# Side-chain substitutions in a minibinder against a winged helix regulator

The target was a winged helix family transcriptional regulator from Lachnospiraceae, possibly a single domain of the full protein. Its site comprised helical surface and neighbouring loops, with both nonpolar and charged side chains.

Target sequence: MGRKEFDTLRLLLQDTKKVYTKEQIYSLVWNDAYCGDENAVTVHIGRLRNKIEDDSRIPRYVLTIWEIGYKLGDML

Starting 91-residue minibinder: GLSIEVIEDGNRRIFIFNVDDDDKRYEFIFIIERSSDDDVYILTIFVYLIGDGNEKTEVFSLRFRVSEEVDEETVRIIFKLFIRLFMSEIQ

Co-folded model of the target and the binder:
Amino acid sequence: MGRKEFDTLRLLLQDTKKVYTKEQIYSLVWNDAYCGDENAVTVHIGRLRNKIEDDSRIPRYVLTIWEIGYKLGDML
Amino acid sequence: GLSIEVIEDGNRRIFIFNVDDDDKRYEFIFIIERSSDDDVYILTIFVYLIGDGNEKTEVFSLRFRVSEEVDEETVRIIFKLFIRLFMSEIQ
Repeated sequence: MGRKEFDTLRLLLQDTKKVYTKEQIYSLVWNDAYCGDENAVTVHIGRLRNKIEDDSRIPRYVLTIWEIGYKLGDML
Repeated sequence: GLSIEVIEDGNRRIFIFNVDDDDKRYEFIFIIERSSDDDVYILTIFVYLIGDGNEKTEVFSLRFRVSEEVDEETVRIIFKLFIRLFMSEIQ
């Protein structure tokens, strides 16, 4: 099972107003020291979006906050 | 078929959601409970595979704290996302 996708969704849900940096997501989901590979998180977020978004090219639930990271979308 | 049951029990709400996928049945249980801390809620998720004799086998669980109140509309969205993610992983 894709535990990382569930763990990422869980992470974003813990504080729905917080923007999590790529470093924070990597450290908390991979349980490993961040080595600066931003591609790993970017690819991972794309895979998560493909599974939960209505259209992964127009995300509503996992938002990119330019130059900062990712957050859960405003659903209200 | 798809069915939804909501149970309120003191400081918690329990959402039970059944999903049929071909010949398999899954039961999703979402539990939202208020912690003793006023600013903390706890979300617990169970997924069971339901056998022919209504036997249940846990196939997924997750439990974590949420620092803000999670209302019913937000729970339904979370429910949809977890179901989508889970169903995509078993196909």

Nothing was assayed, and all structures and effects on binding were model predictions. Each variant was built on the best design so far and compared with it. Substitutions always refer to the binder.

## Strand 5 and the C-terminal helix

The Leu62→Gln variant was predicted to bind more tightly than the starting design. In strand 5, Leu62 had rested against target Arg10, whereas Gln62 lay against target Phe6. Binder Phe64 also reached Phe6 but left target Leu13. A polar side chain may have suited the charged surroundings of Arg10 better than leucine. The substitution was carried forward.

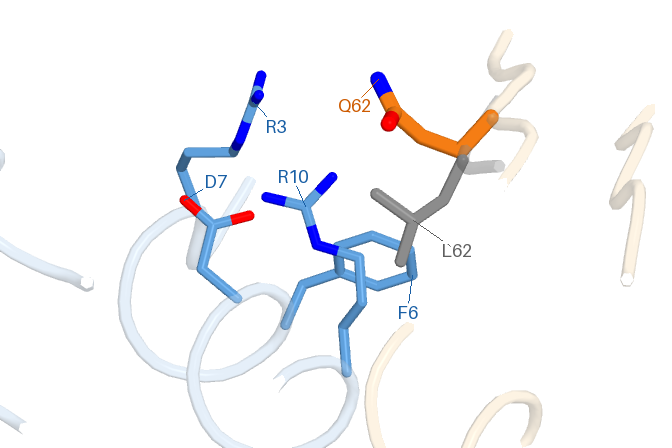
Leu62→Gln near target Phe6 and Arg10, with the old side chain in gray, the new one in orange and target residues in blue. Throughout, dashed lines are the polar contacts of just the one model drawn; only those that persist from model to model count as bonds in the text.

With Glu89→Tyr applied, modelled binding was greatly reduced. Near the end of the helix, Glu89 had formed a salt bridge with target Lys51 and a hydrogen bond to the target Gly2 backbone, despite lying near the like-charged target Glu5. Tyr89 instead lay on target Arg3 and Phe6, and the binder shifted. The ring apparently could not compensate for the lost polar anchoring.

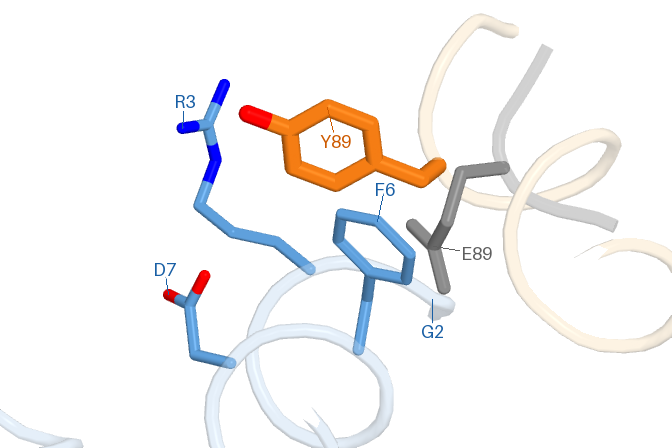
Glu89→Tyr near target Gly2, Arg3 and Phe6, with the old binder superposed on the new pose.

When Glu68→Gln/Ile77→Tyr was introduced, predicted recognition deteriorated sharply, and no reliable complex was obtained. Loop residue Glu68 had made no stable contact, while Ile77 of the helix had nestled against target Tyr61 and Met75. Crowding by tyrosine was plausible, although this variant could not separate the two substitutions.

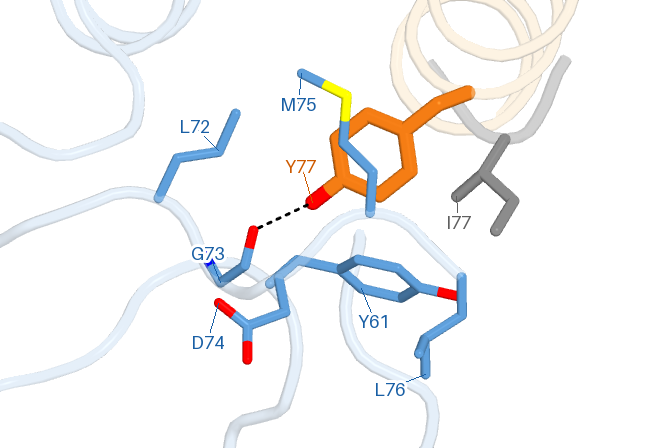
Ile77→Tyr near target Tyr61, Met75 and Leu76.

Phe64→Tyr/Ser88→Asn gave a binder expected to be far looser than the best design so far, with no dependable binding mode. Phe64 in strand 5 had contacted target Phe6 and Arg10, and Ser88 in the helix had touched target Lys51. Both replacements added polar bulk, and either might have been hard to accommodate.

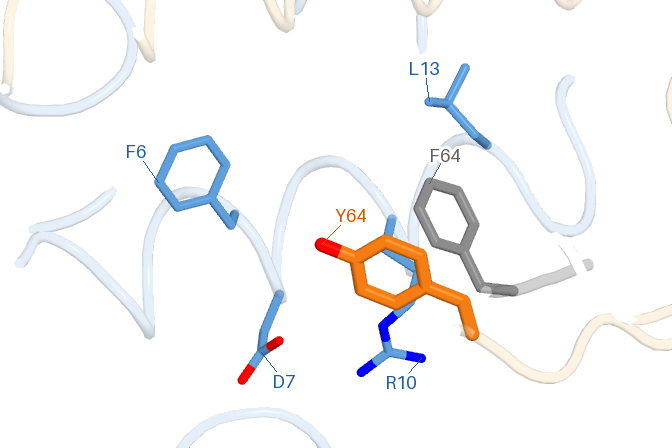
Phe64→Tyr near target Phe6, Arg10 and Leu13.

With Val59→Met/Glu89→Asp, predicted binding was enhanced. Position 59 in strand 5 made no lasting target contact with either side chain. The shorter Asp89 kept the glutamate's interactions, including the Gly2 hydrogen bond and Lys51 salt bridge on the target. The contacts did not explain the gain, and both substitutions were carried forward.

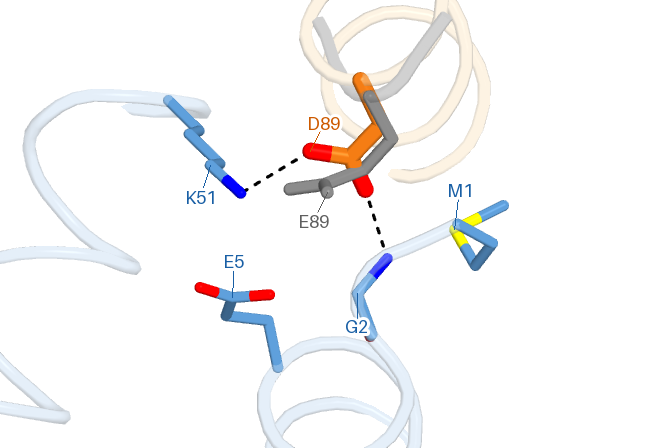
Glu89→Asp near target Met1, Gly2, Glu5 and Lys51.

## The helix face near target Tyr61 and Asp54

Once Ile77→Glu/Ile78→Val was made, computed recognition worsened markedly. Ile77 had by then been lying on target Tyr61 and Leu76, whereas Glu77 reached only target Met75. Val78, like the isoleucine, contacted target Leu13. A carboxylate beside this nonpolar patch was a likely liability, though the smaller valine may have contributed.

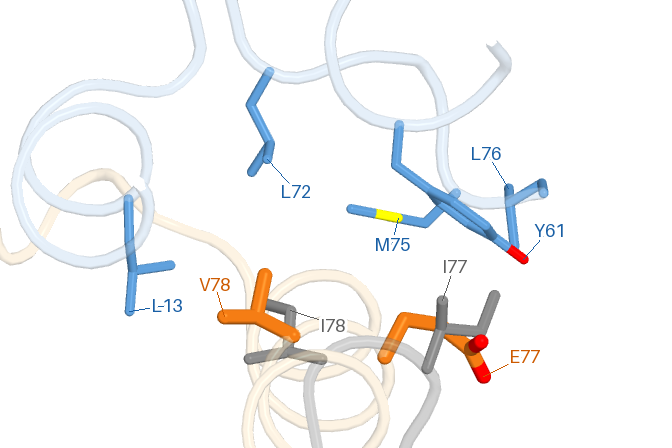
Ile77→Glu/Ile78→Val near target Leu13, Tyr61, Met75 and Leu76.

Ile77→Tyr alone was predicted to bind far more loosely than the best design so far. The packing of Ile77 against target Tyr61 and Leu76 gave way to an uncertain complex. This substitution could thus have accounted for the earlier Glu68→Gln/Ile77→Tyr result, and the position appeared to favor a compact nonpolar side chain.

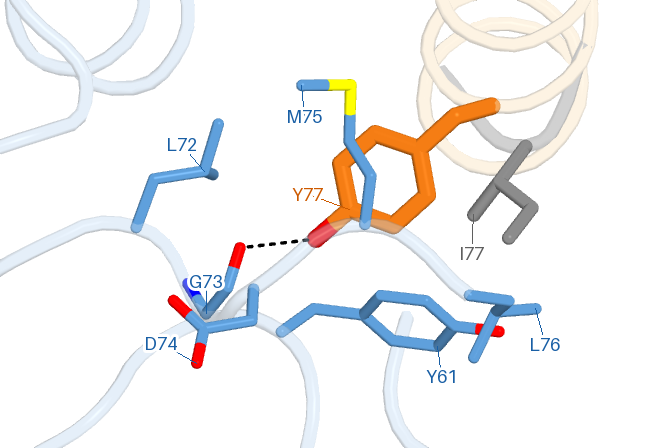
Ile77→Tyr near target Tyr61, Leu72, Met75 and Leu76.

With Arg84→Lys in place, modelled binding fell steeply. Arg84 had leaned on target Ile52, hydrogen-bonded to its backbone and formed a salt bridge with target Asp54. Lys84 kept only the packing. Positive charge alone seemed insufficient, probably because arginine's longer, branched guanidinium end could engage both partners at once.

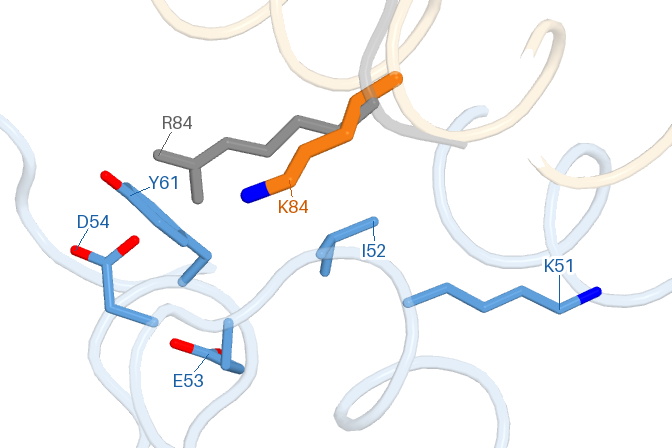
Arg84→Lys near target Ile52, Glu53 and Asp54.

## The sheet and the loop after strand 5

When Gly1→Ser/Arg12→Lys was introduced, predicted recognition remained about the same. These positions, in strands 1 and 2, had no persistent target contacts before or after. Elsewhere, new loop hydrogen bonds to target Thr16 accompanied some loss of helix packing. The pair was not retained.

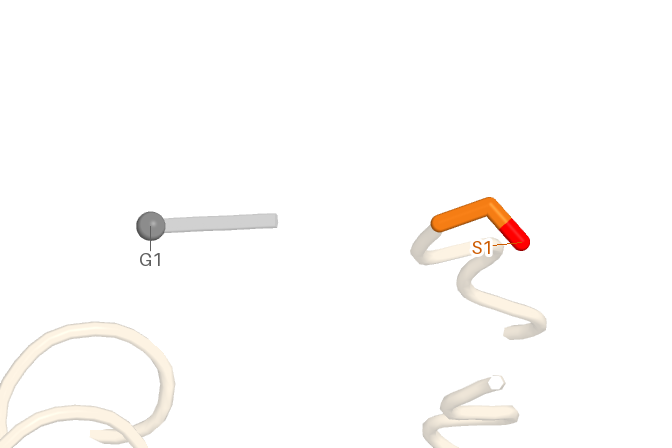
Gly1→Ser with the old binder superposed on the new pose and no target residue close enough to be drawn.

The Phe60→Tyr/Phe64→Val binder was expected to be much looser than the best design so far. Phe60 had covered target Met1 and Phe6, but Tyr60 only grazed Phe6. Val64 kept target Arg10 and lost Phe6, from which binder Gln62 also withdrew. Weaker coverage of that ring by strand 5 may have explained the loss, although binder Phe86 moved onto it.

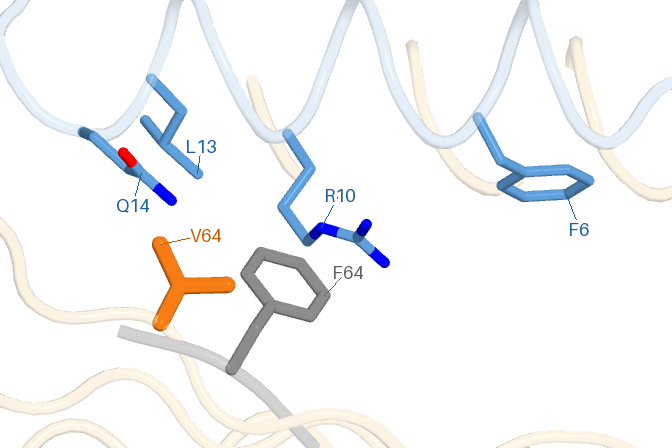
Phe64→Val near target Phe6, Arg10 and Leu13.

With Ile45→Tyr/Glu69→Gln, modelled binding was essentially maintained. Tyr45 in strand 4 settled against target Phe6, which the isoleucine had only skimmed. Loop position 69 traded a glancing contact with target Lys17 for one with target Thr16. The added aromatic contact brought no net benefit in this pair, which was set aside.

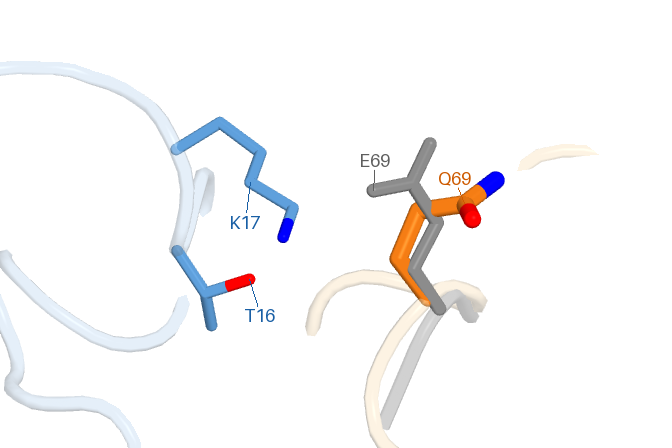
Glu69→Gln near target Thr16 and Lys17.

Once Val70→Gln was made, predicted recognition deteriorated, and the variant was dropped. Both side chains merely brushed target Thr16. The loop gained hydrogen bonds to target Gln14 and Thr16, while binder Phe82 lost contact with target Leu13. The cost may have been indirect, since the local contact did not account for it.

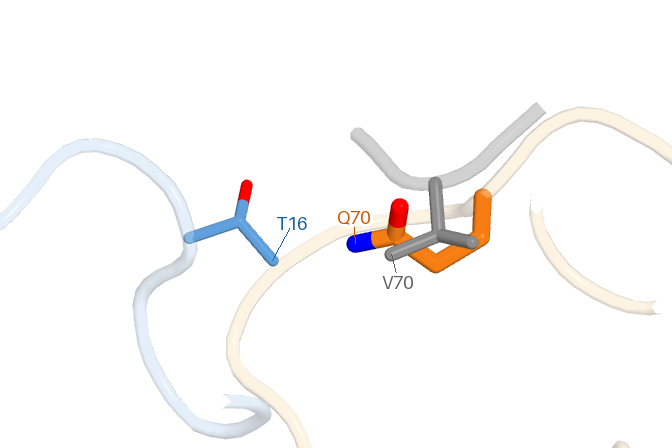
Val70→Gln near target Thr16.

## The centre of the helix and its surroundings

Phe60→Leu/Leu85→Tyr was predicted to give a far looser binder, and its placement on the target was unreliable. Leu85 had sat among target Met1, Glu5, Phe6, Lys51 and Ile52, where tyrosine may have been too large. The simultaneous removal of the Phe60 ring from target Met1 and Phe6 could also have been responsible.

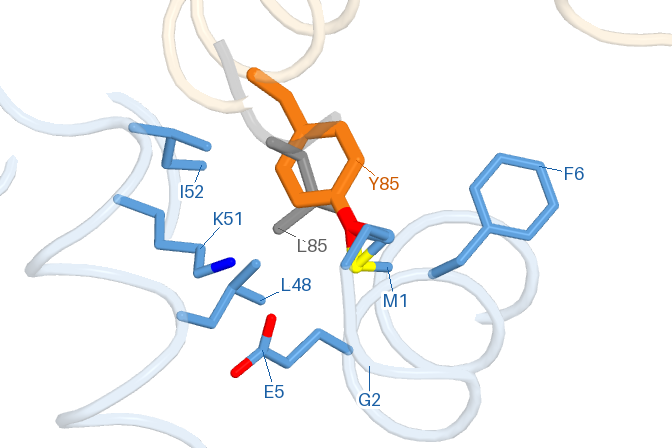
Leu85→Tyr near target Glu5, Phe6, Leu48, Lys51 and Ile52.

With Arg84→Gly/Leu85→Met applied, computed binding was severely reduced, and no credible complex emerged. Glycine removed the side chain that had linked target Ile52 and Asp54, and it tends to destabilize helices. Because even lysine had been poorly tolerated at position 84, the variant said little about methionine in the Leu85 pocket.

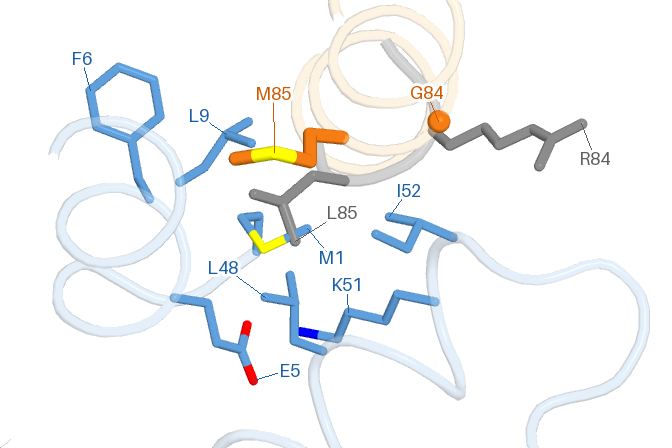
Arg84→Gly/Leu85→Met near target Phe6, Leu48, Lys51 and Ile52.

When Ile78→Val/Leu85→Lys was introduced, predicted recognition declined sharply, again without a well-defined complex. Valine shortened the side chain facing target Leu13. Lysine put a charge where Leu85 had packed against target Phe6 and Ile52, close to target Lys51. That charge was a plausible cause, but neither substitution was tested alone.

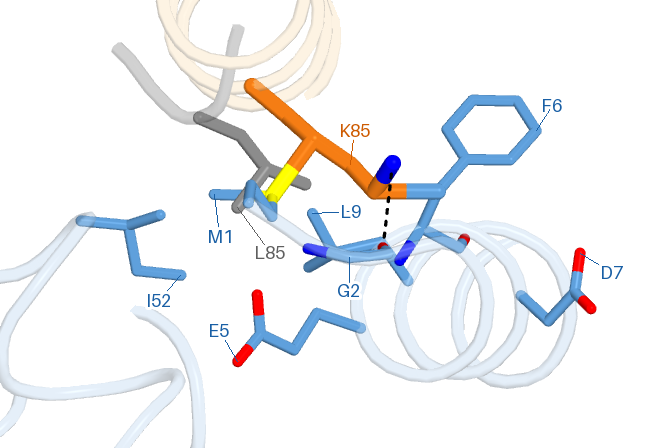
Leu85→Lys near target Glu5, Phe6, Leu9 and Ile52.

The Glu68→Gln/Phe82→Tyr variant was predicted to bind far more tightly than the best design so far. Glu68 had lacked a stable contact, whereas Gln68 rested on target Thr16 and hydrogen-bonded to the backbones of target Leu13 and Thr16. Unlike a carboxylate, an amide can donate hydrogen bonds to backbone carbonyls.

Tyr82 preserved the phenylalanine's packing on target Phe6, Leu9 and Leu13, and binder Gln62 gained a hydrogen bond to the Phe6 backbone. The loop anchoring offered a possible explanation, but the individual contributions were unresolved. Both substitutions were carried forward.

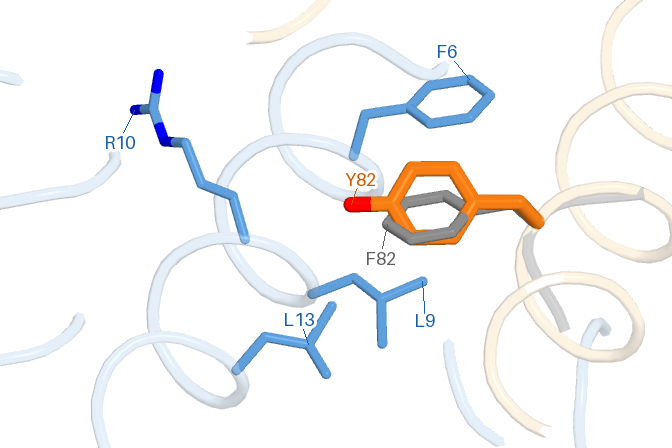
Phe82→Tyr near target Phe6, Leu9, Arg10 and Leu13.

With Leu81→Tyr/Asp89→Gln, modelled binding was greatly reduced. Leu81 had fitted among target Leu9, Ile52 and Tyr61. Tyr81 lost Ile52, although it reached target Leu72 and hydrogen-bonded to the backbones of target Tyr61 and Gly73. Gln89 exchanged the aspartate's hydrogen bond to target Gly2 for contact with target Phe6, and binder Gln68 lost its hydrogen bond to target Thr16. The new interactions apparently did not offset the lost ones.

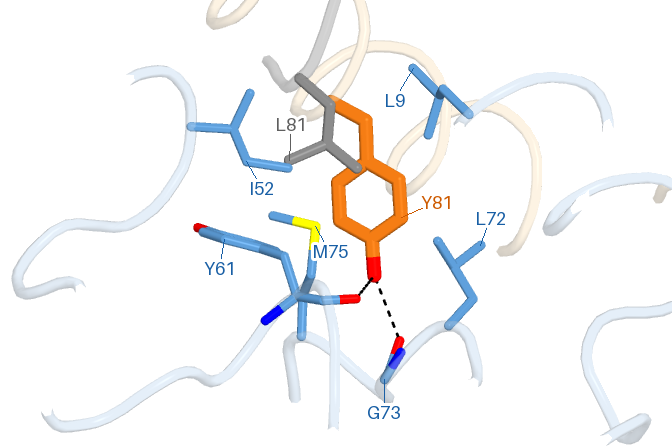
Leu81→Tyr near target Leu9, Ile52, Tyr61, Leu72 and Gly73.

## The assembled interface

The best design overall carried Val59→Met/Leu62→Gln/Glu68→Gln/Phe82→Tyr/Glu89→Asp. It was predicted to bind far better than the starting design, with a confidently modelled interface.

Final sequence: GLSIEVIEDGNRRIFIFNVDDDDKRYEFIFIIERSSDDDVYILTIFVYLIGDGNEKTEMFSQRFRVSQEVDEETVRIIFKLYIRLFMSDIQ

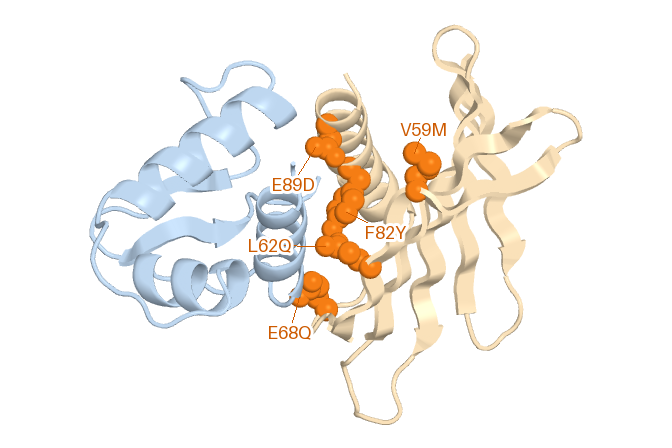
The final complex, with the target in pale blue, the binder in pale orange and side chains differing from the start as orange spheres.

The predictions favored a nonpolar centre bordered by specific polar contacts. Binder Ile77, Ile78, Leu81 and Leu85 supplied aliphatic packing across target Leu9, Leu13, Leu48, Ile52 and Tyr61. Aromatic rings at binder positions 60, 64 and 82 covered the surface around target Phe6, Arg10 and Leu13.

Around this centre, the predictions favored glutamine at position 62 and arginine at position 84, the latter bridging the target Ile52 backbone and Asp54. They also favored an acidic residue at position 89 beside the target Gly2 backbone and, with the caveat that it arrived with Tyr82, glutamine at position 68 facing target Leu13 and Thr16.

The clearest substitutions to avoid were tyrosine at positions 77 or 89, lysine at 84 and, less severely, glutamine at 70. Paired variants also argued, less conclusively, against charge at 77 or 85, tyrosine at 81 or 85, and replacement of the phenylalanines at 60 and 64.